# Engineering an antibody Fv against an FtsK gamma domain-containing protein

The target is an FtsK gamma domain-containing protein from the Parcubacteria group: MDDISQILKKAQPKKETNKKIHSELHYWTDIISSAFGEKKKFGMYLGIIKRIGITRARQIFAEIQDSGCESPGKLFVWKSKQTNFKAK

The starting Fv, numbered sequentially along each chain, is: VH: EVQLVESGAEVKKPGSSVKVSCMASGGTFRSGAISWVRQAPGQGLEWMGGIVRYRGITNYAQKFQGRVTITADASTSTVYMELSSLRSEDTAVYYCARLGVRLGGSPYGLQLDVWGQGTTVTVSS VL: QSALTQPASLSGSPGQSITISCSGSSSDVGYVLYISWYQQHPGKAPKLIIYDNSNRPSGVSDRLSGSKSGTTASLTISGLQAEDEADYYCSSLLRGFAQVFGGGTKLTVL

Predicted structure:
């Protein structure tokens, strides 16, 4: 686990809006992959979250966290593949 | 309603250890993270560390690294925080808090939405 | 030093509006993406009053509102009442579930 002091010093504001949106994707990817104990799969989670969007990823994450399920990563991947109307 | 109930106040000597418990009661224990936050008299809130219930993954603030250990027992819905090598400046109220929120219409949040009542730990010779 | 800076104290009269600022350090704070606010009355545990920059949990008065512009978040309390006298903390969650708290603001209602 990274030291909070080092995270704070390294995680400085970088650039404008486009870098901020990219930072949000990485933020949620870190949060979700860490919560499921699957940080080594960061790239997989990043790809999923980029495809389904942060709003849907947060919703799926909340559903799984409330469920107490034993395999949250597998359930996240499964829920991410369910057909949705992503336009909204 | 989910509540977090902490163990009772402790008076400790310098150099000893304290172990505070935090039990979820009044509802379903949720999968998620529990944080420990302390507050010395007249001071602000200071994050000590946290544990993600799933797989017991911990993260500790640098200041407490090597002195704090956070563990969980899912069968009793209880999280423990142990602070060793106590000093007088460790005198504080120790809170546990749940990281997460279940509010109607809100996306899953990452905020401390449920707090224990606090455990006063006094370190004196 | 706290990565989130708040004024140490503020005061206001009943009926007024007051705003508490919470600023991230430009050199040391990278992620001021989602700010929460906590209210703490003396002898009590903190209570979540704002999350996700501007959302109120159920049961929190609509006199309390949150906003964020750049790296500065603001908590505004309108129609100030005696019960608003408390300590207020902003907070951000970093990677690894690390919490950062502002230094706190003591609000006095005169």
């Amino acid at each position: 686990m990274d030291d909070i002091s080092q995270i704070l010093k390294k995680a400085q504001p970088k650039k404008e809006t486009n870098k901020k949106i990219h930072s949000e994707l990485h933020y949620w990817t870190d949060i979700i992959s860490s919560a499921f104990g699957e940080k080594k799969k960061f790239g997989m989670y990043l790809g999923i979250i980029k495809r389904i969007g942060i709003t849907r990823a947060r919703q799926i994450f909340a559903e799984i966290q409330d469920s107490g399920c034993e395999s949250p990563g597998k359930l996240f991947v499964w829920k991410s593949k369910q057909t949705n109307f992503k336009a909204k | 309603e989910v509540q977090l109930v902490e163990s009772g106040a402790e008076v400790k000597k310098p150099g000893s250890s304290v172990k505070v418990s935090c039990m979820a009661s009044g509802g379903t224990f949720r999968s998620g993270a529990i944080s420990w936050v302390r507050q010395a008299p007249g001071q602000g809130l200071e994050w000590m560390g946290g544990i993600v219930r799933y797989r017991g993954i911990t993260n500790y603030a640098q200041k407490f690294q090597g002195r704090v250990t956070i563990t969980a027992d899912a069968s009793t819905s209880t999280v423990y925080m142990e602070l060793s090598s106590l000093r007088s400046e460790d005198t504080a109220v120790y809170y546990c808090a749940r990281l997460g929120v279940r509010l109607g219409g809100s996306p899953y949040g990452l905020q401390l939405d449920v707090w224990g009542q606090g455990t006063t730990v006094t370190v004196s010779s | 030093q706290s990565a989130l800076t708040q004024p140490a104290s503020l005061s206001g009269s009943p009926g007024q509006s007051i705003t508490i600022s919470c600023s991230g350090s430009s050199s040391d704070v990278g992620y001021v993406l989602y700010i929460s606010w906590y209210q703490q009355h003396p002898g009590k545990a903190p209570k979540l009053i704002i999350y996700d920059n501007s959302n109120r949990p159920s049961g929190v008065s609509d006199r309390l509102s949150g906003s964020k512009s750049g790296t500065t978040a603001s908590l505004t309390i309108s129609g100030l009442q005696a019960e608003d006298e408390a300590d207020y903390y902003c907070s951000s969650l970093l990677r690894g579930f690390a919490q950062v708290f502002g230094g706190g603001t003591k609000l006095t209602v005169l």

All structures and binding effects described here, however plausible, are computed predictions rather than measurements.

## VH CDR2 and the VL loops

The first variant combines VH Tyr54Phe with VL Asp28Pro and Gly30Pro, and is predicted to be tolerated. VH Tyr54 rests against target Phe36, Glu70 and Pro72 and hydrogen-bonds to the Glu70 backbone. Phenylalanine, lacking the hydroxyl, meets only target Gly68. As the Fv shifts, VH Arg55 engages target Phe36 and Pro72, perhaps compensating. The starting Fv remains the working design, which changes only when a variant improves on it.

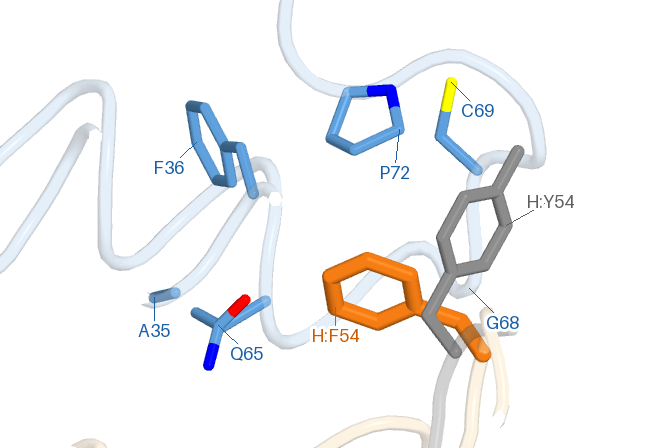
VH Tyr54Phe, with the old binder overlaid on the new pose, shows the old side chain in gray, the new in orange and target residues including Phe36, Gly68 and Pro72 in blue. Only one of the repeated predictions is pictured each time, with dashes for its possible hydrogen bonds; a bond that most other predictions lack is treated as absent in the text.

VL Tyr31Lys, Leu94Gly and Phe97Ile together are expected to reduce affinity. VL Phe97 covers Ile31, Ser34 and Ala35 on a target helix, whereas isoleucine makes no lasting contact. Its beta-branched shape may fit this patch poorly, although the other substitutions could contribute.

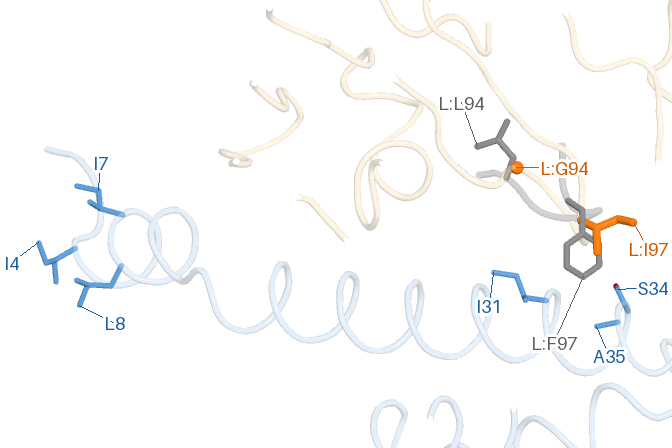
VL Phe97Ile and Leu94Gly are shown with target Ile31, Ser34 and Ala35.

VH Arg30Ser with VL Asp28Thr and Tyr31Phe is predicted to be neutral. These positions are peripheral: VH residue 30 only grazes the target before and after, VL Thr28 brushes its N-terminal segment, and neither ring at VL 31 holds a contact.

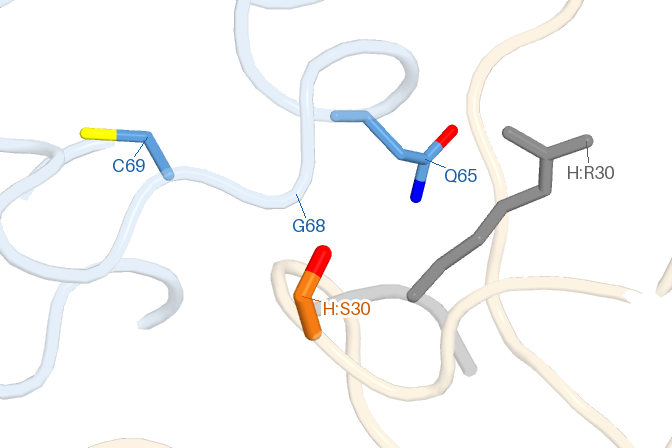
VH Arg30Ser is overlaid near target Gln65, Gly68 and Cys69.

## VH CDR3 and VL CDR1

Combining VH Ile57Thr, Arg102Lys and Tyr108Phe is expected to leave affinity about the same. VH Phe108 keeps the tyrosine's contact with target Ala62 but loses Arg58, while threonine eases away from target Gly37 and lysine gives up a faint contact with target Asp66. These losses carry no evident cost.

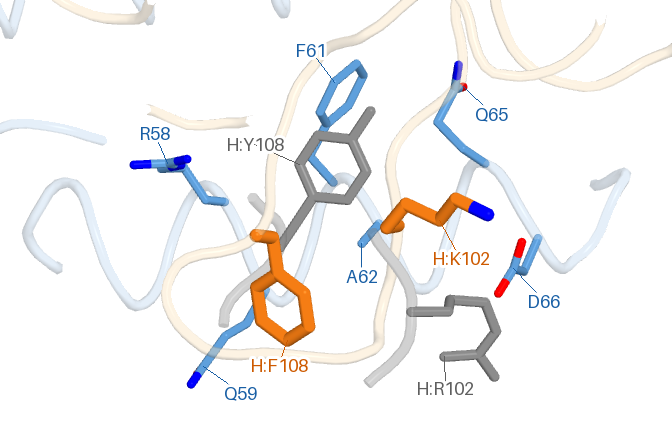
VH Tyr108Phe and Arg102Lys appear with target Arg58, Ala62 and Asp66.

A variant carrying VH Tyr54Phe and Tyr108Phe with VL Tyr34Ile is predicted to destabilize the complex. VL Tyr34 lies against target Tyr27 and Trp28 and hydrogen-bonds to the tryptophan; isoleucine keeps only the Trp28 packing. Both VH substitutions have appeared in tolerated variants, so suspicion falls on the lost VL tyrosine.

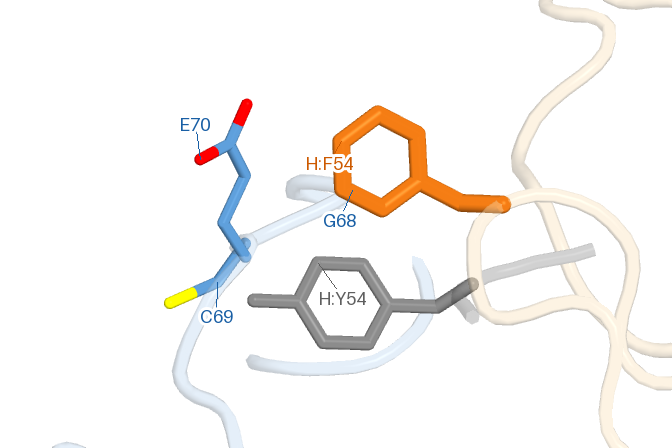
VH Tyr54Phe is overlaid beside target Gly68, Cys69 and Glu70.

VL Tyr34Phe with VL Val100Leu is predicted to be damaging. Phenylalanine preserves the packing against target Tyr27 and Trp28 and adds Glu24, but cannot form the hydrogen bond. This suggests that the hydroxyl matters as well as the ring. The comparison is imperfect, because VL Leu100 now grazes target Ile4 and VH Tyr54 loses its bond to target Glu70.

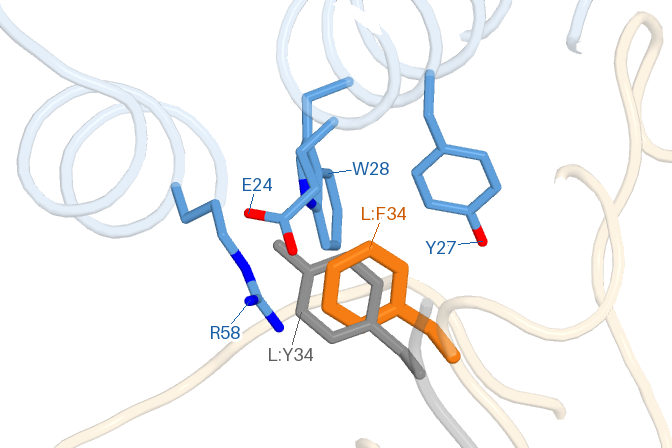
VL Tyr34Phe is shown among target Glu24, Tyr27, Trp28 and Arg58.

VH Tyr108Phe with VL Val29Ile and Leu94Gly is predicted to be tolerated. VH Phe108 still leans on target Arg58, though without its backbone hydrogen bond or the Ala62 contact, and the new VL residues make only glancing contacts. Tolerance of VL Gly94 here suggests that VL Phe97Ile or Tyr31Lys caused the second variant's decline.

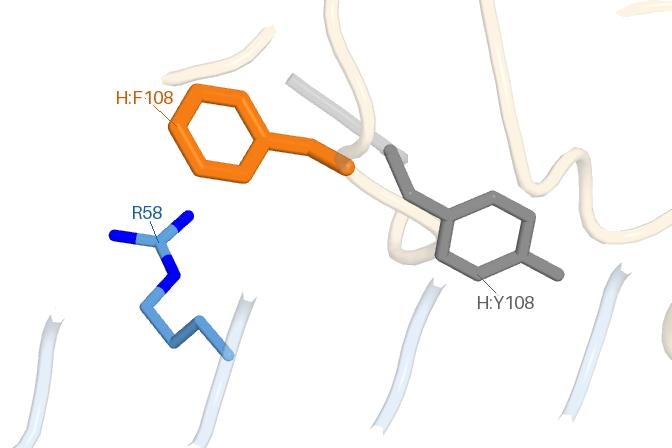
VH Tyr108Phe is overlaid next to target Arg58.

With VH Leu99Pro and Pro107Val, affinity is expected to change little. Neither position holds a target contact before or after. The Fv shifts and VH Tyr54 again loses its bond to target Glu70, which therefore appears dispensable.

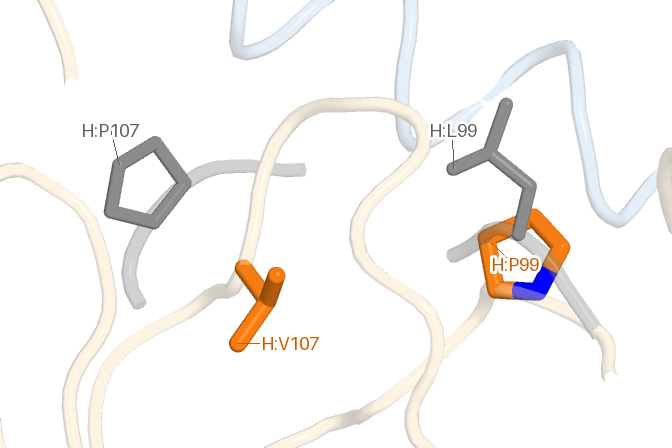
VH Pro107Val and Leu99Pro are overlaid, with no target residue near enough to draw.

## Around the target's Ile31 and Ala35

VH Tyr54Asp and Thr58Ser with VL Phe97Tyr are predicted to be tolerated. Aspartate gives up all the contacts of VH Tyr54, implying that even the ring is unnecessary, and VH residue 58 stays clear of the target. VL Tyr97 loses target Ser34 but still covers the nonpolar Ile31 and Ala35.

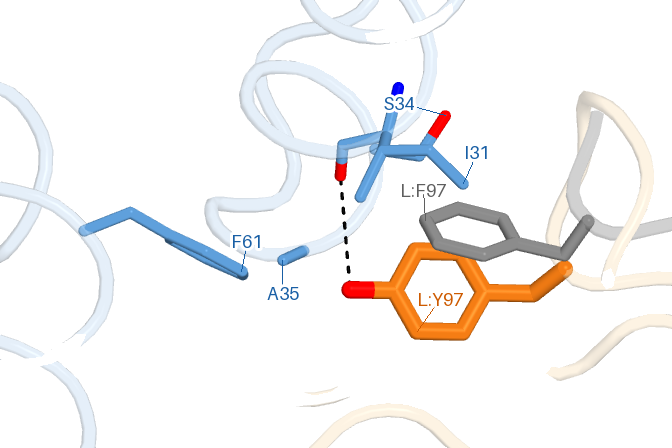
VL Phe97Tyr appears with target Ile31, Ser34, Ala35 and Phe61.

Together, VH Tyr54Phe, Asn59Arg and Leu110Lys are predicted to be severely damaging. The Fv cannot be placed reliably on the target, so there are no new contacts to interpret. In the working design VH Leu110 sits against target Trp28 and Ile31, and burying a charged lysine on that hydrophobic surface is a plausible cause.

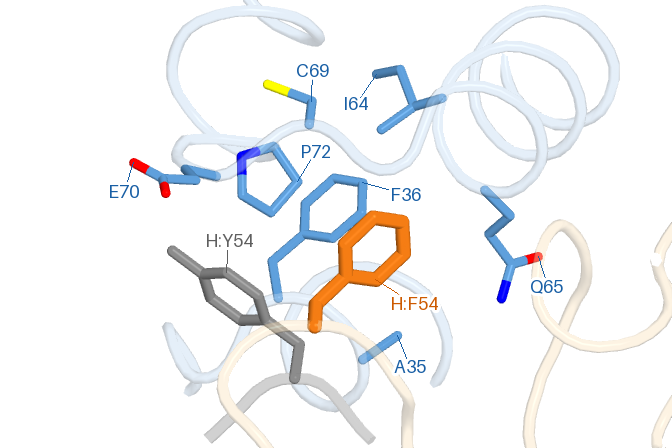
VH Tyr54Phe is shown with target Phe36, Glu70 and Pro72.

VH Val52Tyr and Tyr108Phe with VL Phe97Leu are expected to enhance affinity. Unlike the earlier isoleucine, VL Leu97 retains target Ile31, Ser34 and Ala35, perhaps because it branches farther from the backbone. VH Phe108 lies against target Thr55 and Arg58, while VH Tyr52 lacks valine's contact with target Ala35. The shifted Fv also gains a salt bridge between VH Arg55 and target Glu38. No substitution can be credited alone, and all three enter the working design.

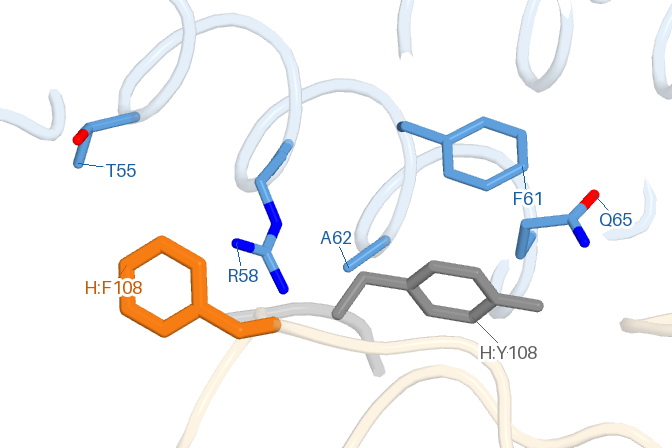
VH Tyr108Phe appears with target Thr55, Arg58, Phe61 and Ala62.

## Around the target's Tyr27 and Trp28

Adding VH Ser31Thr with VL Val29Leu and Leu93Phe is predicted to be neutral. VL residue 93 hydrogen-bonds to target Tyr27 through its own backbone, and the bond survives the change of side chain. Its contact with target Ile31 disappears, but VH Leu110 picks up that residue, possibly offsetting the loss.

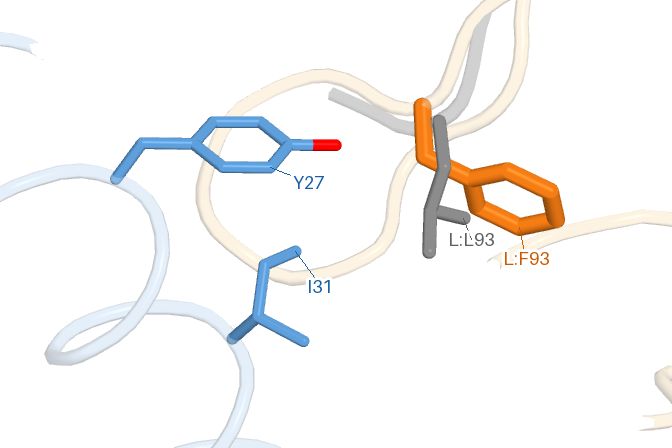
VL Leu93Phe is shown beside target Tyr27 and Ile31.

The pair VL Val29Ile and Gly30Arg is predicted to be tolerated. The old residues merely brush target Ser23 and Tyr27, and the new ones make no persistent contact. This edge of the interface seems able to accommodate a large, charged side chain.

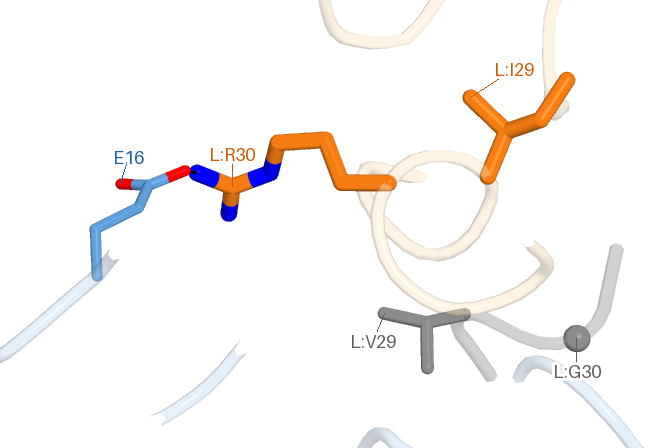
VL Val29Ile and Gly30Arg are overlaid near target Glu16.

VH Leu110Arg with VL Gly30Val is predicted to destabilize the complex greatly. VH Leu110 contacts target Phe61 in the working design; arginine instead lies against target Tyr27 and Trp28, with its positive charge near that of target Arg58. The VH Arg55 salt bridge breaks, and VL Leu97 leaves target Ala35. Since VL position 30 accepts other residues, charge burial and repulsion are the likelier causes, consistent with the lysine variant.

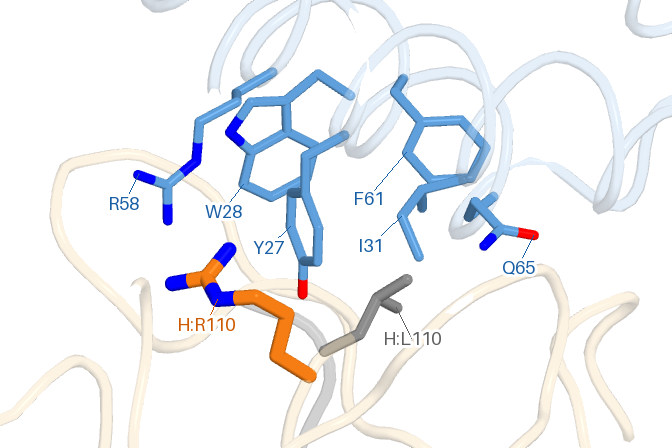
VH Leu110Arg is shown among target Tyr27, Trp28, Ile31, Arg58 and Phe61.

VH Ser106Pro with VL Leu93Phe is predicted to be advantageous. VL Phe93 again keeps its bond to target Tyr27 and loses Ile31, while VH residue 106 has no stable contact in either form. Elsewhere, VH Arg53 bonds to the target's Ile64 backbone and meets Pro72, and VH Arg30 reaches target Ser67, as VH Tyr54 loses packing and VH Arg55 its salt bridge. The earlier variant containing VL Phe93 is neutral, so proline may help by stiffening CDR3, though it is never tested alone. Both substitutions join the working design.

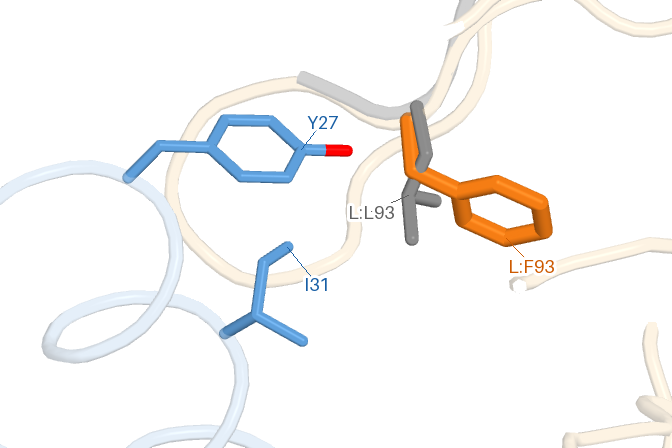
VL Leu93Phe appears with target Tyr27 and Ile31.

VL Tyr31His and Leu94His are expected to reduce affinity. Local contacts explain little: VL His31 loses a faint touch on target Tyr27, and VL His94 grazes target Asp30 and Ile31 as leucine does. Farther away, VH Arg30 and Arg53 lose their new contacts, and the gains of VH Tyr54 at target Ile64 and Gln65 apparently do not compensate.

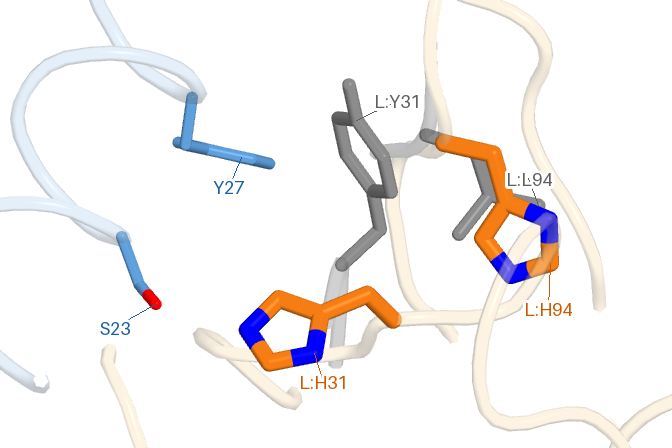
VL Leu94His and Tyr31His are shown with target Ser23 and Tyr27.

VH Arg30Tyr with VL Tyr34Phe and Leu97Phe is predicted to be strongly damaging. VH Tyr30 and VL Phe97 touch the same target residues as their predecessors, but VL Phe34 again lacks the hydrogen bond to target Trp28. VH Arg53 also releases target Ile64 and Pro72. The missing hydroxyl probably contributes, although it may not explain the whole decline.

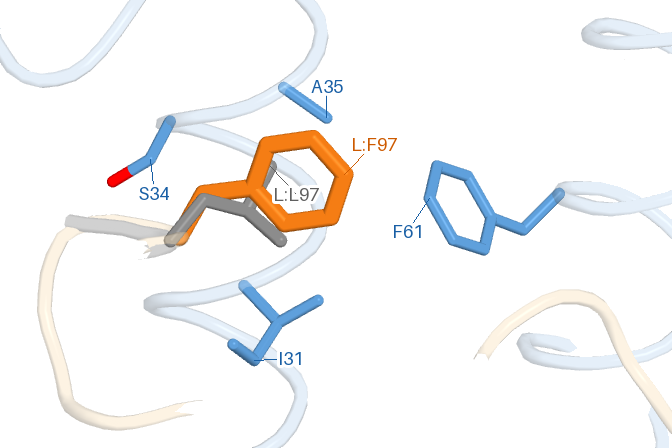
VL Leu97Phe appears with target Ile31, Ser34, Ala35 and Phe61.

## The interface as a whole

The best design carries VH Val52Tyr, Ser106Pro and Tyr108Phe with VL Leu93Phe and Phe97Leu. Its interface is modelled with confidence, and the substitutions together are expected to enhance affinity greatly over the starting Fv.

Its sequence is: VH: EVQLVESGAEVKKPGSSVKVSCMASGGTFRSGAISWVRQAPGQGLEWMGGIYRYRGITNYAQKFQGRVTITADASTSTVYMELSSLRSEDTAVYYCARLGVRLGGPPFGLQLDVWGQGTTVTVSS VL: QSALTQPASLSGSPGQSITISCSGSSSDVGYVLYISWYQQHPGKAPKLIIYDNSNRPSGVSDRLSGSKSGTTASLTISGLQAEDEADYYCSSFLRGLAQVFGGGTKLTVL

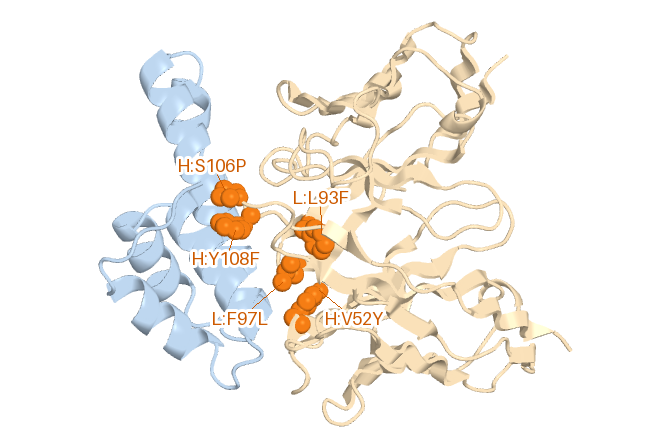
The final complex shows the target in pale blue and the Fv in pale orange, with side chains that differ from the start as orange spheres.

The predictions favor a binder that covers the target's hydrophobic helical surface with nonpolar side chains: leucine at VH 110 against target Trp28, Ile31 and Phe61, and leucine at VL 97 against target Ile31, Ser34 and Ala35. Beside these they favor tyrosine at VL 34, which supplies both a ring for target Tyr27 and Trp28 and a hydrogen bond to the tryptophan.

Around this core, the modelled complex holds target Arg58 with a salt bridge from VL Asp52 and with the ring and backbone of VH Phe108. VH Arg102 pairs with target Asp66, VH Arg53 bonds to the target's Ile64 backbone, and VH Tyr52 now rests on target Ala35. The backbones of VL Phe93 and Gly96 bond to target Tyr27 and Asp30, respectively.

The predictions argue most clearly against a positive charge at VH 110 and against losing the hydroxyl at VL 34. More tentatively, they disfavor isoleucine at VL 97 and lysine or histidine at VL 31. They leave the most freedom at VH 54 and VL 28 to 30.